# Substitutions in a minibinder against a Micromonospora anti-sigma factor antagonist

The target is an anti-sigma factor antagonist from Micromonospora.

Target sequence: MSLTTETVHAGPVVRIRLRGEMDVDTSGLVHDAVLAALTSDSVRQVVLDLGELAFIDSSGMGTLVACQRAVGVGGGMFNLENLAPFVRRQLFAAGLLGLLGGIDDGPADAAS

Starting binder sequence: PLSEEEKRRRLRRAFIFIVGFNIEDFEIFDELIEIFDSLDTVEEQIEYFKSVLEKYGINTESFDKVISRLQN

Structure prediction before any mutation:
Amino acid sequence: MSLTTETVHAGPVVRIRLRGEMDVDTSGLVHDAVLAALTSDSVRQVVLDLGELAFIDSSGMGTLVACQRAVGVGGGMFNLENLAPFVRRQLFAAGLLGLLGGIDDGPADAAS
Amino acid sequence: PLSEEEKRRRLRRAFIFIVGFNIEDFEIFDELIEIFDSLDTVEEQIEYFKSVLEKYGINTESFDKVISRLQN
Repeated sequence: MSLTTETVHAGPVVRIRLRGEMDVDTSGLVHDAVLAALTSDSVRQVVLDLGELAFIDSSGMGTLVACQRAVGVGGGMFNLENLAPFVRRQLFAAGLLGLLGGIDDGPADAAS
Repeated sequence: PLSEEEKRRRLRRAFIFIVGFNIEDFEIFDELIEIFDSLDTVEEQIEYFKSVLEKYGINTESFDKVISRLQN
């Protein structure tokens, strides 16, 4: 209800844009979107674009961890992109940034 | 339409994802995967998948969506 997903297929990469809040009530939508991606054509990588994600709690973070594990066991890649500063700090505080933070690790930004 | 091999690959990904999300004991989970992989047909794998969901009380909504997608 407070979360929407948009899915775009780009060959073997499926991108899922999240908007809103990821919590106990909405994490099921993300679970289902990732599952749909995994059961689609020629998928090798699922990317979550978190640029418009305003909120995530422990339930949401647990869902992301479970998604990464399941995609990895199945032989695919699972990545996050565009972590807003608040979301990035939440993942860091939970000790999950190293596990989930892939392509947008810390000082990749050259704005020093 | 999907080839039988592609159906089996998608079904396997779904099995790992749905069941793995709900079962924390890796020894049990590994055993379930081994049984799933040992089955000869997509139909047998679907029936086994259903039986696992029932045994462990896992909601079938996601499973139903997967089956629908495999039918194209």

Every structure here, and every verdict on whether a change strengthens, weakens or preserves binding, is computed rather than measured.

## Binder residues around target R69

Round 1 makes the substitution F21W in binder helix 1, where F21 rests against target H31, T63 and A66. The variant comes out behind the starting design in the prediction. W21 keeps those contacts and reaches target S27, but the backbone hydrogen bond from binder G20 to target R69 is lost, perhaps because the larger ring shifts the helix. The starting design remains the reference, the best design so far and the one on which the next round builds.

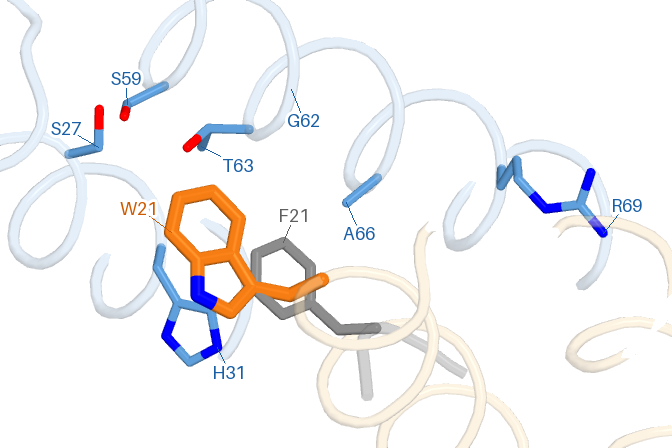
F21W near target H31, T63, A66 and R69, with the old side chain in gray, the new one in orange and target residues in blue. Here and below, any dashes link polar atoms that lie close in one sampled model; a bond that most other predictions lack is treated as absent in the text.

Round 2 tries F26Y in binder helix 2, where F26 lies against target R69. Predicted binding is improved, and the variant becomes the reference. Y26 touches the same arginine, so the contacts do not explain the gain, though a ring bearing a hydroxyl may suit this charged neighbor better.

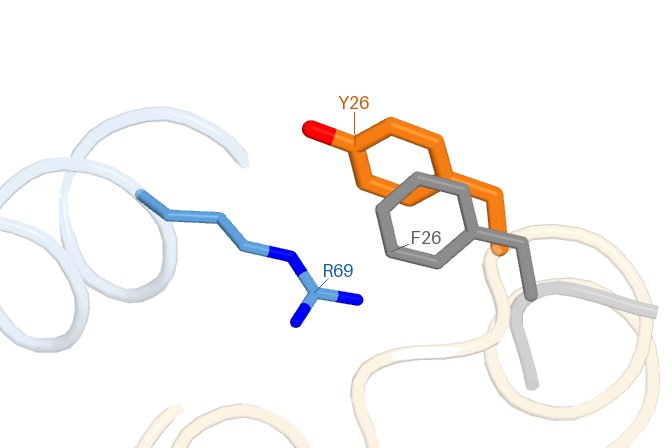
F26Y beside target R69.

Round 3 pairs E6W in helix 1 with F29M in helix 2. Binder E6 sits near the like charge of target D41, while F29 leans on target R69 and V73. The pair is predicted to bind far more weakly and is dropped. The variant has no reliable placement on the target, and either the added bulk or the lost ring could be responsible.

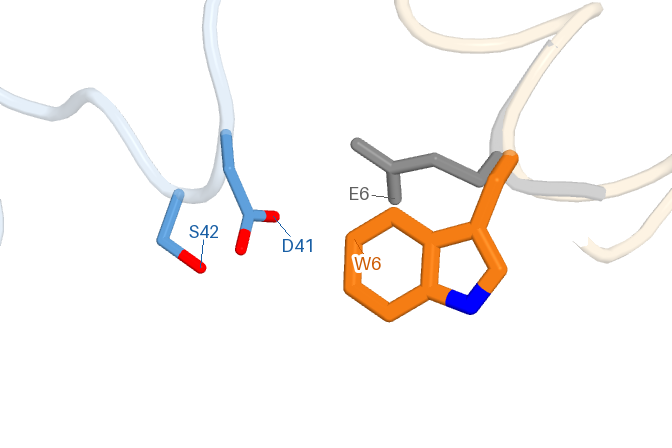
E6W near target D41 and S42, with the variant overlaid on the reference pose.

Round 4 places E24P in a binder loop, where the backbone of E24 hydrogen-bonds to target R69. Predicted binding is sharply reduced, so E24 stays. P24 makes no lasting contact with the target; proline restricts the backbone and may keep the loop from the shape that meets the arginine.

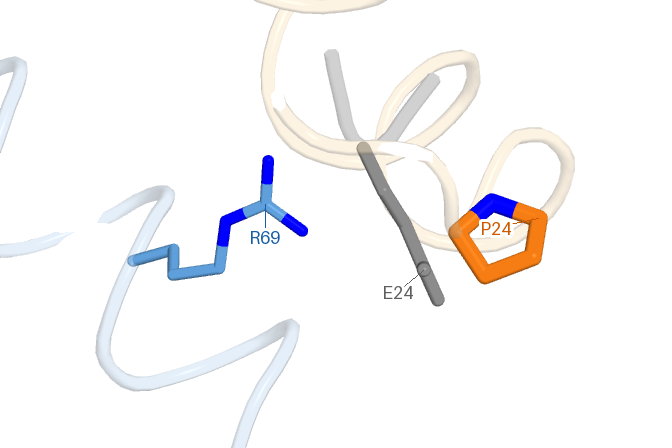
E24P beside target R69.

## The patch around target L35 and the binder's periphery

Round 5 introduces I18N in helix 1, where I18 sits against target L35. The variant falls far behind in the prediction and is set aside. No dependable bound structure emerges, but a polar amide is probably a poor replacement for a hydrocarbon side chain facing leucine.

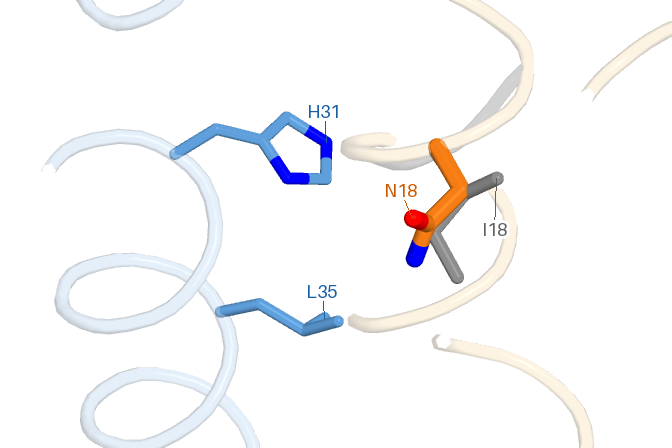
I18N near target H31 and L35, with the variant superimposed on the reference pose.

Round 6 combines R13L in helix 1 with V66M in helix 4. Binder R13 hydrogen-bonds to the backbone of target L38 and S40 and touches target V43, while binder V66 meets target L35 and T39. Predicted binding is greatly reduced, and neither substitution is kept. The variant's position on the target is uncertain. Leucine cannot supply arginine's side-chain hydrogen bonds, and methionine may fit poorly where the compact valine sat, but the effects cannot be separated.

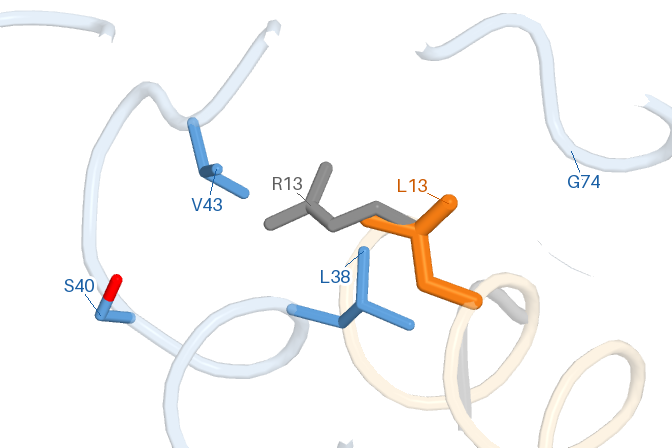
R13L near target L38, S40, V43 and G74, overlaid on the reference pose.

Round 7 makes L2F near the binder's N terminus and E61S in helix 4. Neither original residue is in steady contact with the target. This variant comes out ahead in the prediction, and both substitutions join F26Y in the reference. The new residues also stay off the interface, while binder F21 gains a contact with target C67 and binder V66 loses one with target T39. An indirect change in how the binder sits is plausible, though neither substitution can be credited alone.

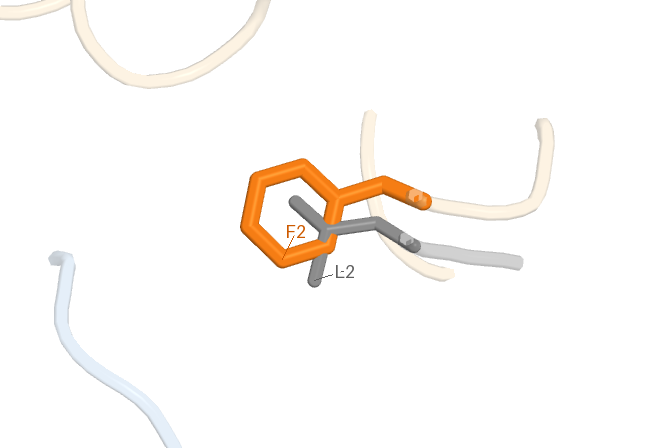
L2F, with no target residue near enough to be drawn.

## Helix 1 and its flanking contacts

Round 8 puts two lysines into helix 1, R10K and G20K. Binder R10 hydrogen-bonds to the backbone of target T39, touches target S40 and forms a salt bridge with target D41; the backbone of binder G20 bonds to target R69. The variant is predicted to bind much more weakly, leaving the reference in place. K10 retains both the salt bridge and the hydrogen bond. K20 touches target A70, but it loses the backbone bond and brings a positive charge close to target R69. That makes G20K the likelier cause, although it is not tested alone.

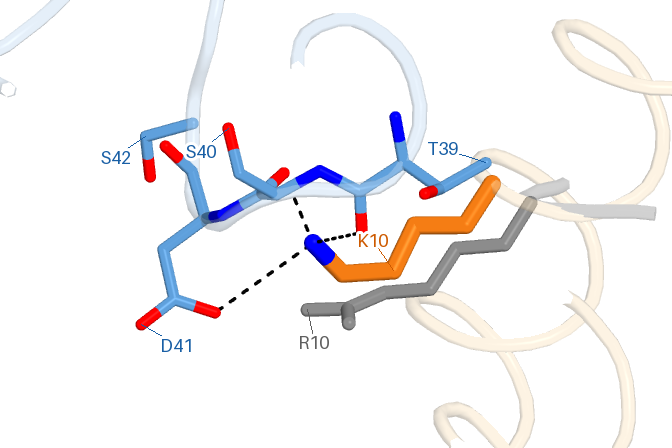
R10K beside target T39, S40, D41 and S42.

Round 9 couples R10H with I16E, both in helix 1. Binder R10 engages target T39 through D41, and binder I16 covers target V73 and G74. The prediction puts this pair far behind, and it is discarded. With no trustworthy model of the complex, the reasons are conjecture: histidine may be too short to replace arginine, and glutamate would set a charge against a nonpolar patch.

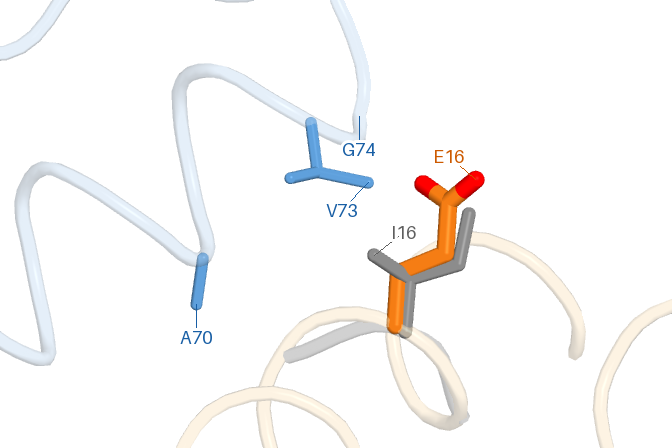
I16E near target A70, V73 and G74, with the variant placed in the reference pose.

Round 10 tests I18V with F21H. In the reference, I18 contacts target L35, and F21 nestles among target H31, T63, A66 and C67. Predicted binding drops steeply, so both original residues remain. The variant cannot be placed with confidence. Valine is shorter and histidine more polar than the residues they replace, so either could erode the hydrophobic face of helix 1.

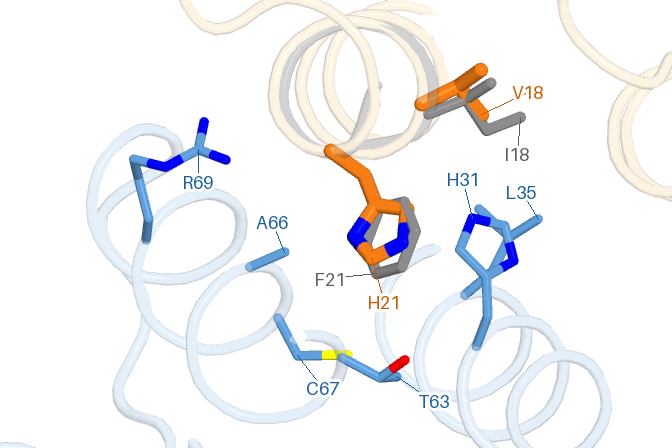
I18V and F21H near target H31, L35, T63, A66, C67 and R69, overlaid on the reference pose.

Round 11 makes R10Y alone, replacing the arginine that reaches target T39, S40 and D41. The variant is predicted to bind far more weakly and is not kept. Y10 rests on target T39 with neither the hydrogen bond nor the salt bridge. Binder R9 pairs with target D41 instead, while binder I16 loses target G74 and binder V66 loses target L35. A neighboring charge apparently cannot stand in for everything R10 does.

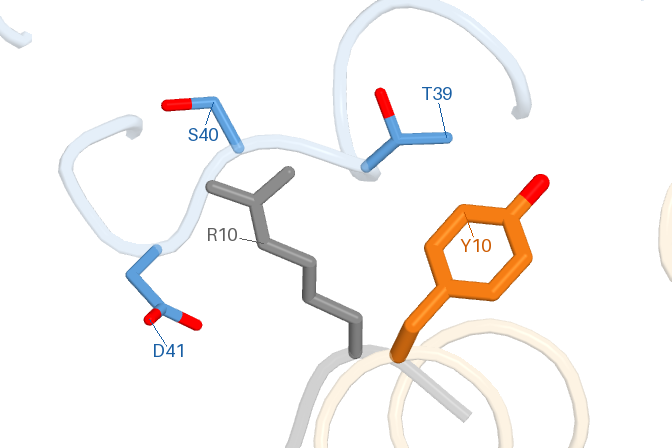
R10Y beside target T39, S40 and D41.

Round 12 brings together R13F in helix 1 and S62D in helix 4. In this reference R13 only grazes target L38 and V43, and S62 hydrogen-bonds to target D32. The pair comes out far behind in the prediction and is dropped. No clear binding arrangement is found. Aspartate might be repelled by target D32, and the rigid phenyl ring might not fit where the flexible arginine lay.

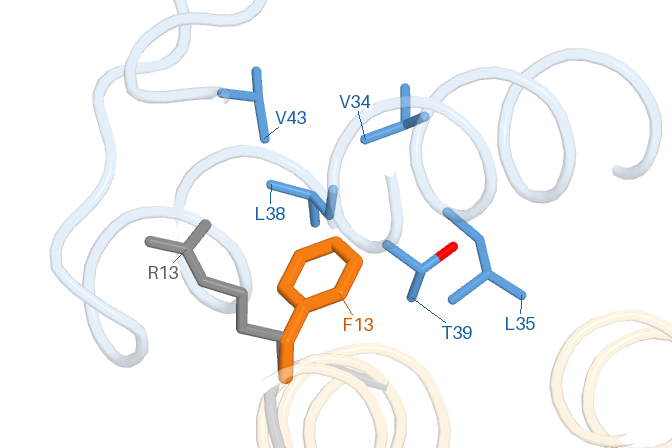
R13F near target V34, L35, L38, T39 and V43, superimposed on the reference pose.

Round 13 joins I18R in helix 1 to E24D in the following loop. Binder I18 faces target L35, and binder E24 now only brushes target R69. Predicted binding is greatly reduced, and the reference stands. The modelled complex is too uncertain to show new contacts. A charge facing leucine is the more obvious suspect, in keeping with I18N, but E24D may contribute.

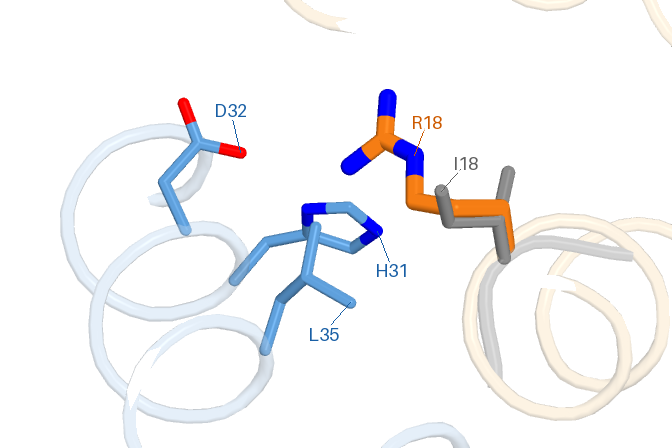
I18R near target H31, D32 and L35, with the variant set in the reference pose.

## Edges of the interface and the area around target T39

Round 14 makes I23L in the binder loop, where I23 has only a glancing contact with target R69. The variant is predicted to bind more weakly, so I23 is retained. L23 has no consistent contact with the target. So small a difference explains little, though isoleucine's branching close to the backbone may help shape the loop.

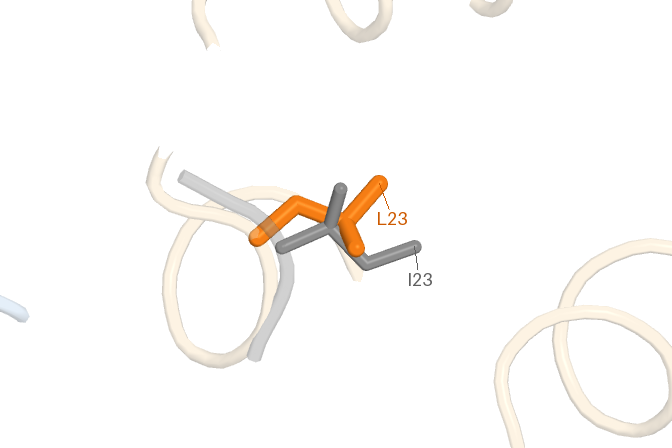
I23L, with no target residue close enough to show.

Round 15 tries R10G, removing the binder side chain that meets target T39, S40 and D41. It lands far behind in the prediction and is set aside. G10 scarcely reaches target T39, and a regained contact between that threonine and binder V66 does not compensate. As with R10Y, the loss of arginine's polar contacts is a likely cause, and glycine may also loosen the helix.

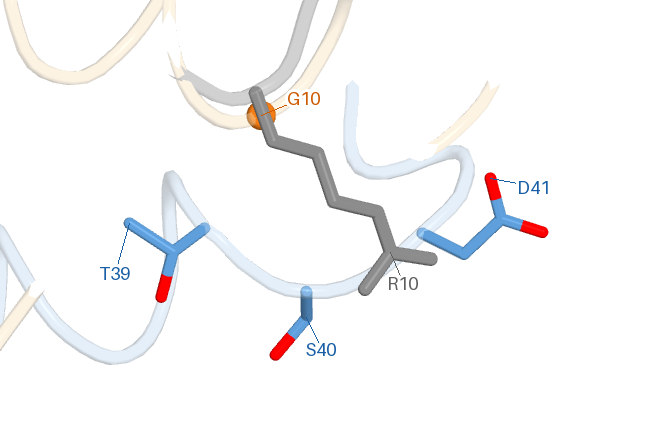
R10G beside target T39, S40 and D41.

Round 16 introduces A14Y in helix 1, where A14 lightly touches target L35 and T39. Predicted binding is sharply reduced, and alanine stays. The variant finds no convincing position on the target. A light contact need not mean spare room, and tyrosine probably overfills the space between the helices.

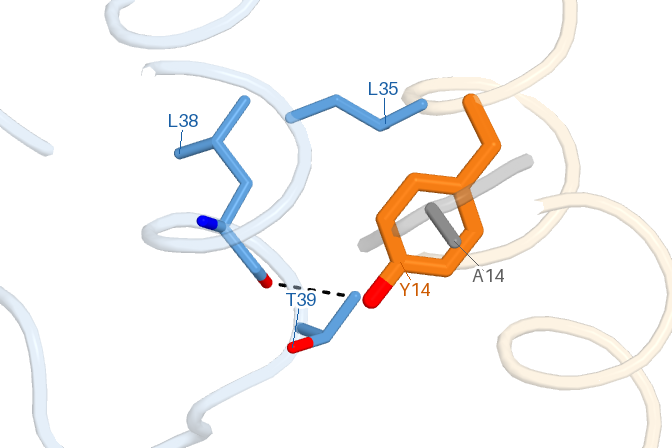
A14Y near target L35, L38 and T39, overlaid on the reference pose.

Round 17 combines K50R in helix 3 with F63M in helix 4, at binder positions that make no sustained target contact. The variant is predicted to bind more tightly and becomes the reference. Neither new residue engages the target, and binder I16 loses its contact with target G74. The contacts therefore do not account for the gain, and each substitution's share is unknown.

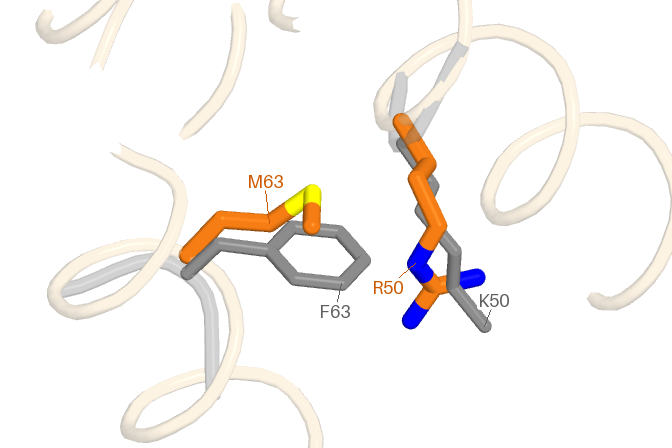
K50R and F63M, with no target residue near enough to appear.

## What this target wants from a binder

The best design overall carries L2F, F26Y, K50R, E61S and F63M. It comes out far ahead of the starting design in the prediction, and its interface is modelled with confidence.

Final binder sequence: PFSEEEKRRRLRRAFIFIVGFNIEDYEIFDELIEIFDSLDTVEEQIEYFRSVLEKYGINTSSMDKVISRLQN

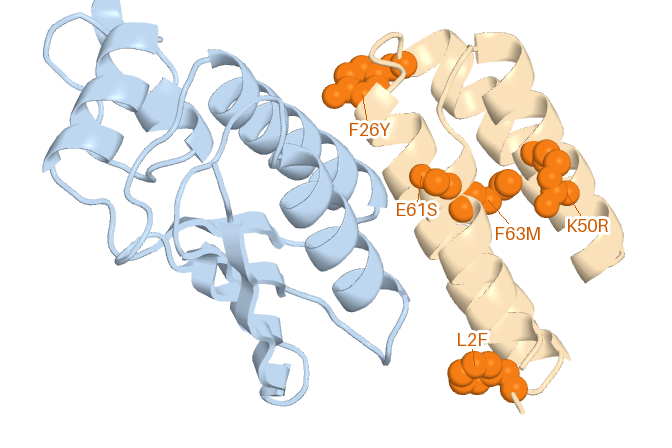
The final complex, with the target in pale blue, the binder in pale orange and the side chains that differ from the start as orange spheres.

The predictions favor a hydrophobic face on binder helix 1. At its center is F17, never varied here, which contacts target H31, V34, L35, L38, C67, A70 and V71. Around it, binder I16 meets target V73, I18 meets target L35, and F21 lies among target H31, T63, A66 and C67. Phenylalanine is preferred to tryptophan at position 21, and small alanine to tyrosine at position 14.

Polar contacts flank this face. Binder position 10 appears to need a long, positively charged hydrogen-bond donor: in the final model R10 still bonds to the backbone of target T39, although its salt bridge to target D41 is not seen. Binder R13 bonds to the backbone of target L38 and S40. On helix 4, S62 and K65 engage target D32, while V66 covers target L35 and T39. Near target R69, the predictions favor keeping binder G20, I23 and E24 and placing tyrosine at position 26, which in the final model joins F29 against target V73.

The changes to avoid, as far as the predictions show, are polar or charged residues on the hydrophobic face, extra bulk at binder positions 14 and 21, proline at position 24, and probably like charges beside target R69 or D32. The favored substitutions leave the contact residues of helix 1 intact, and all but F26Y lie away from direct contact with the target.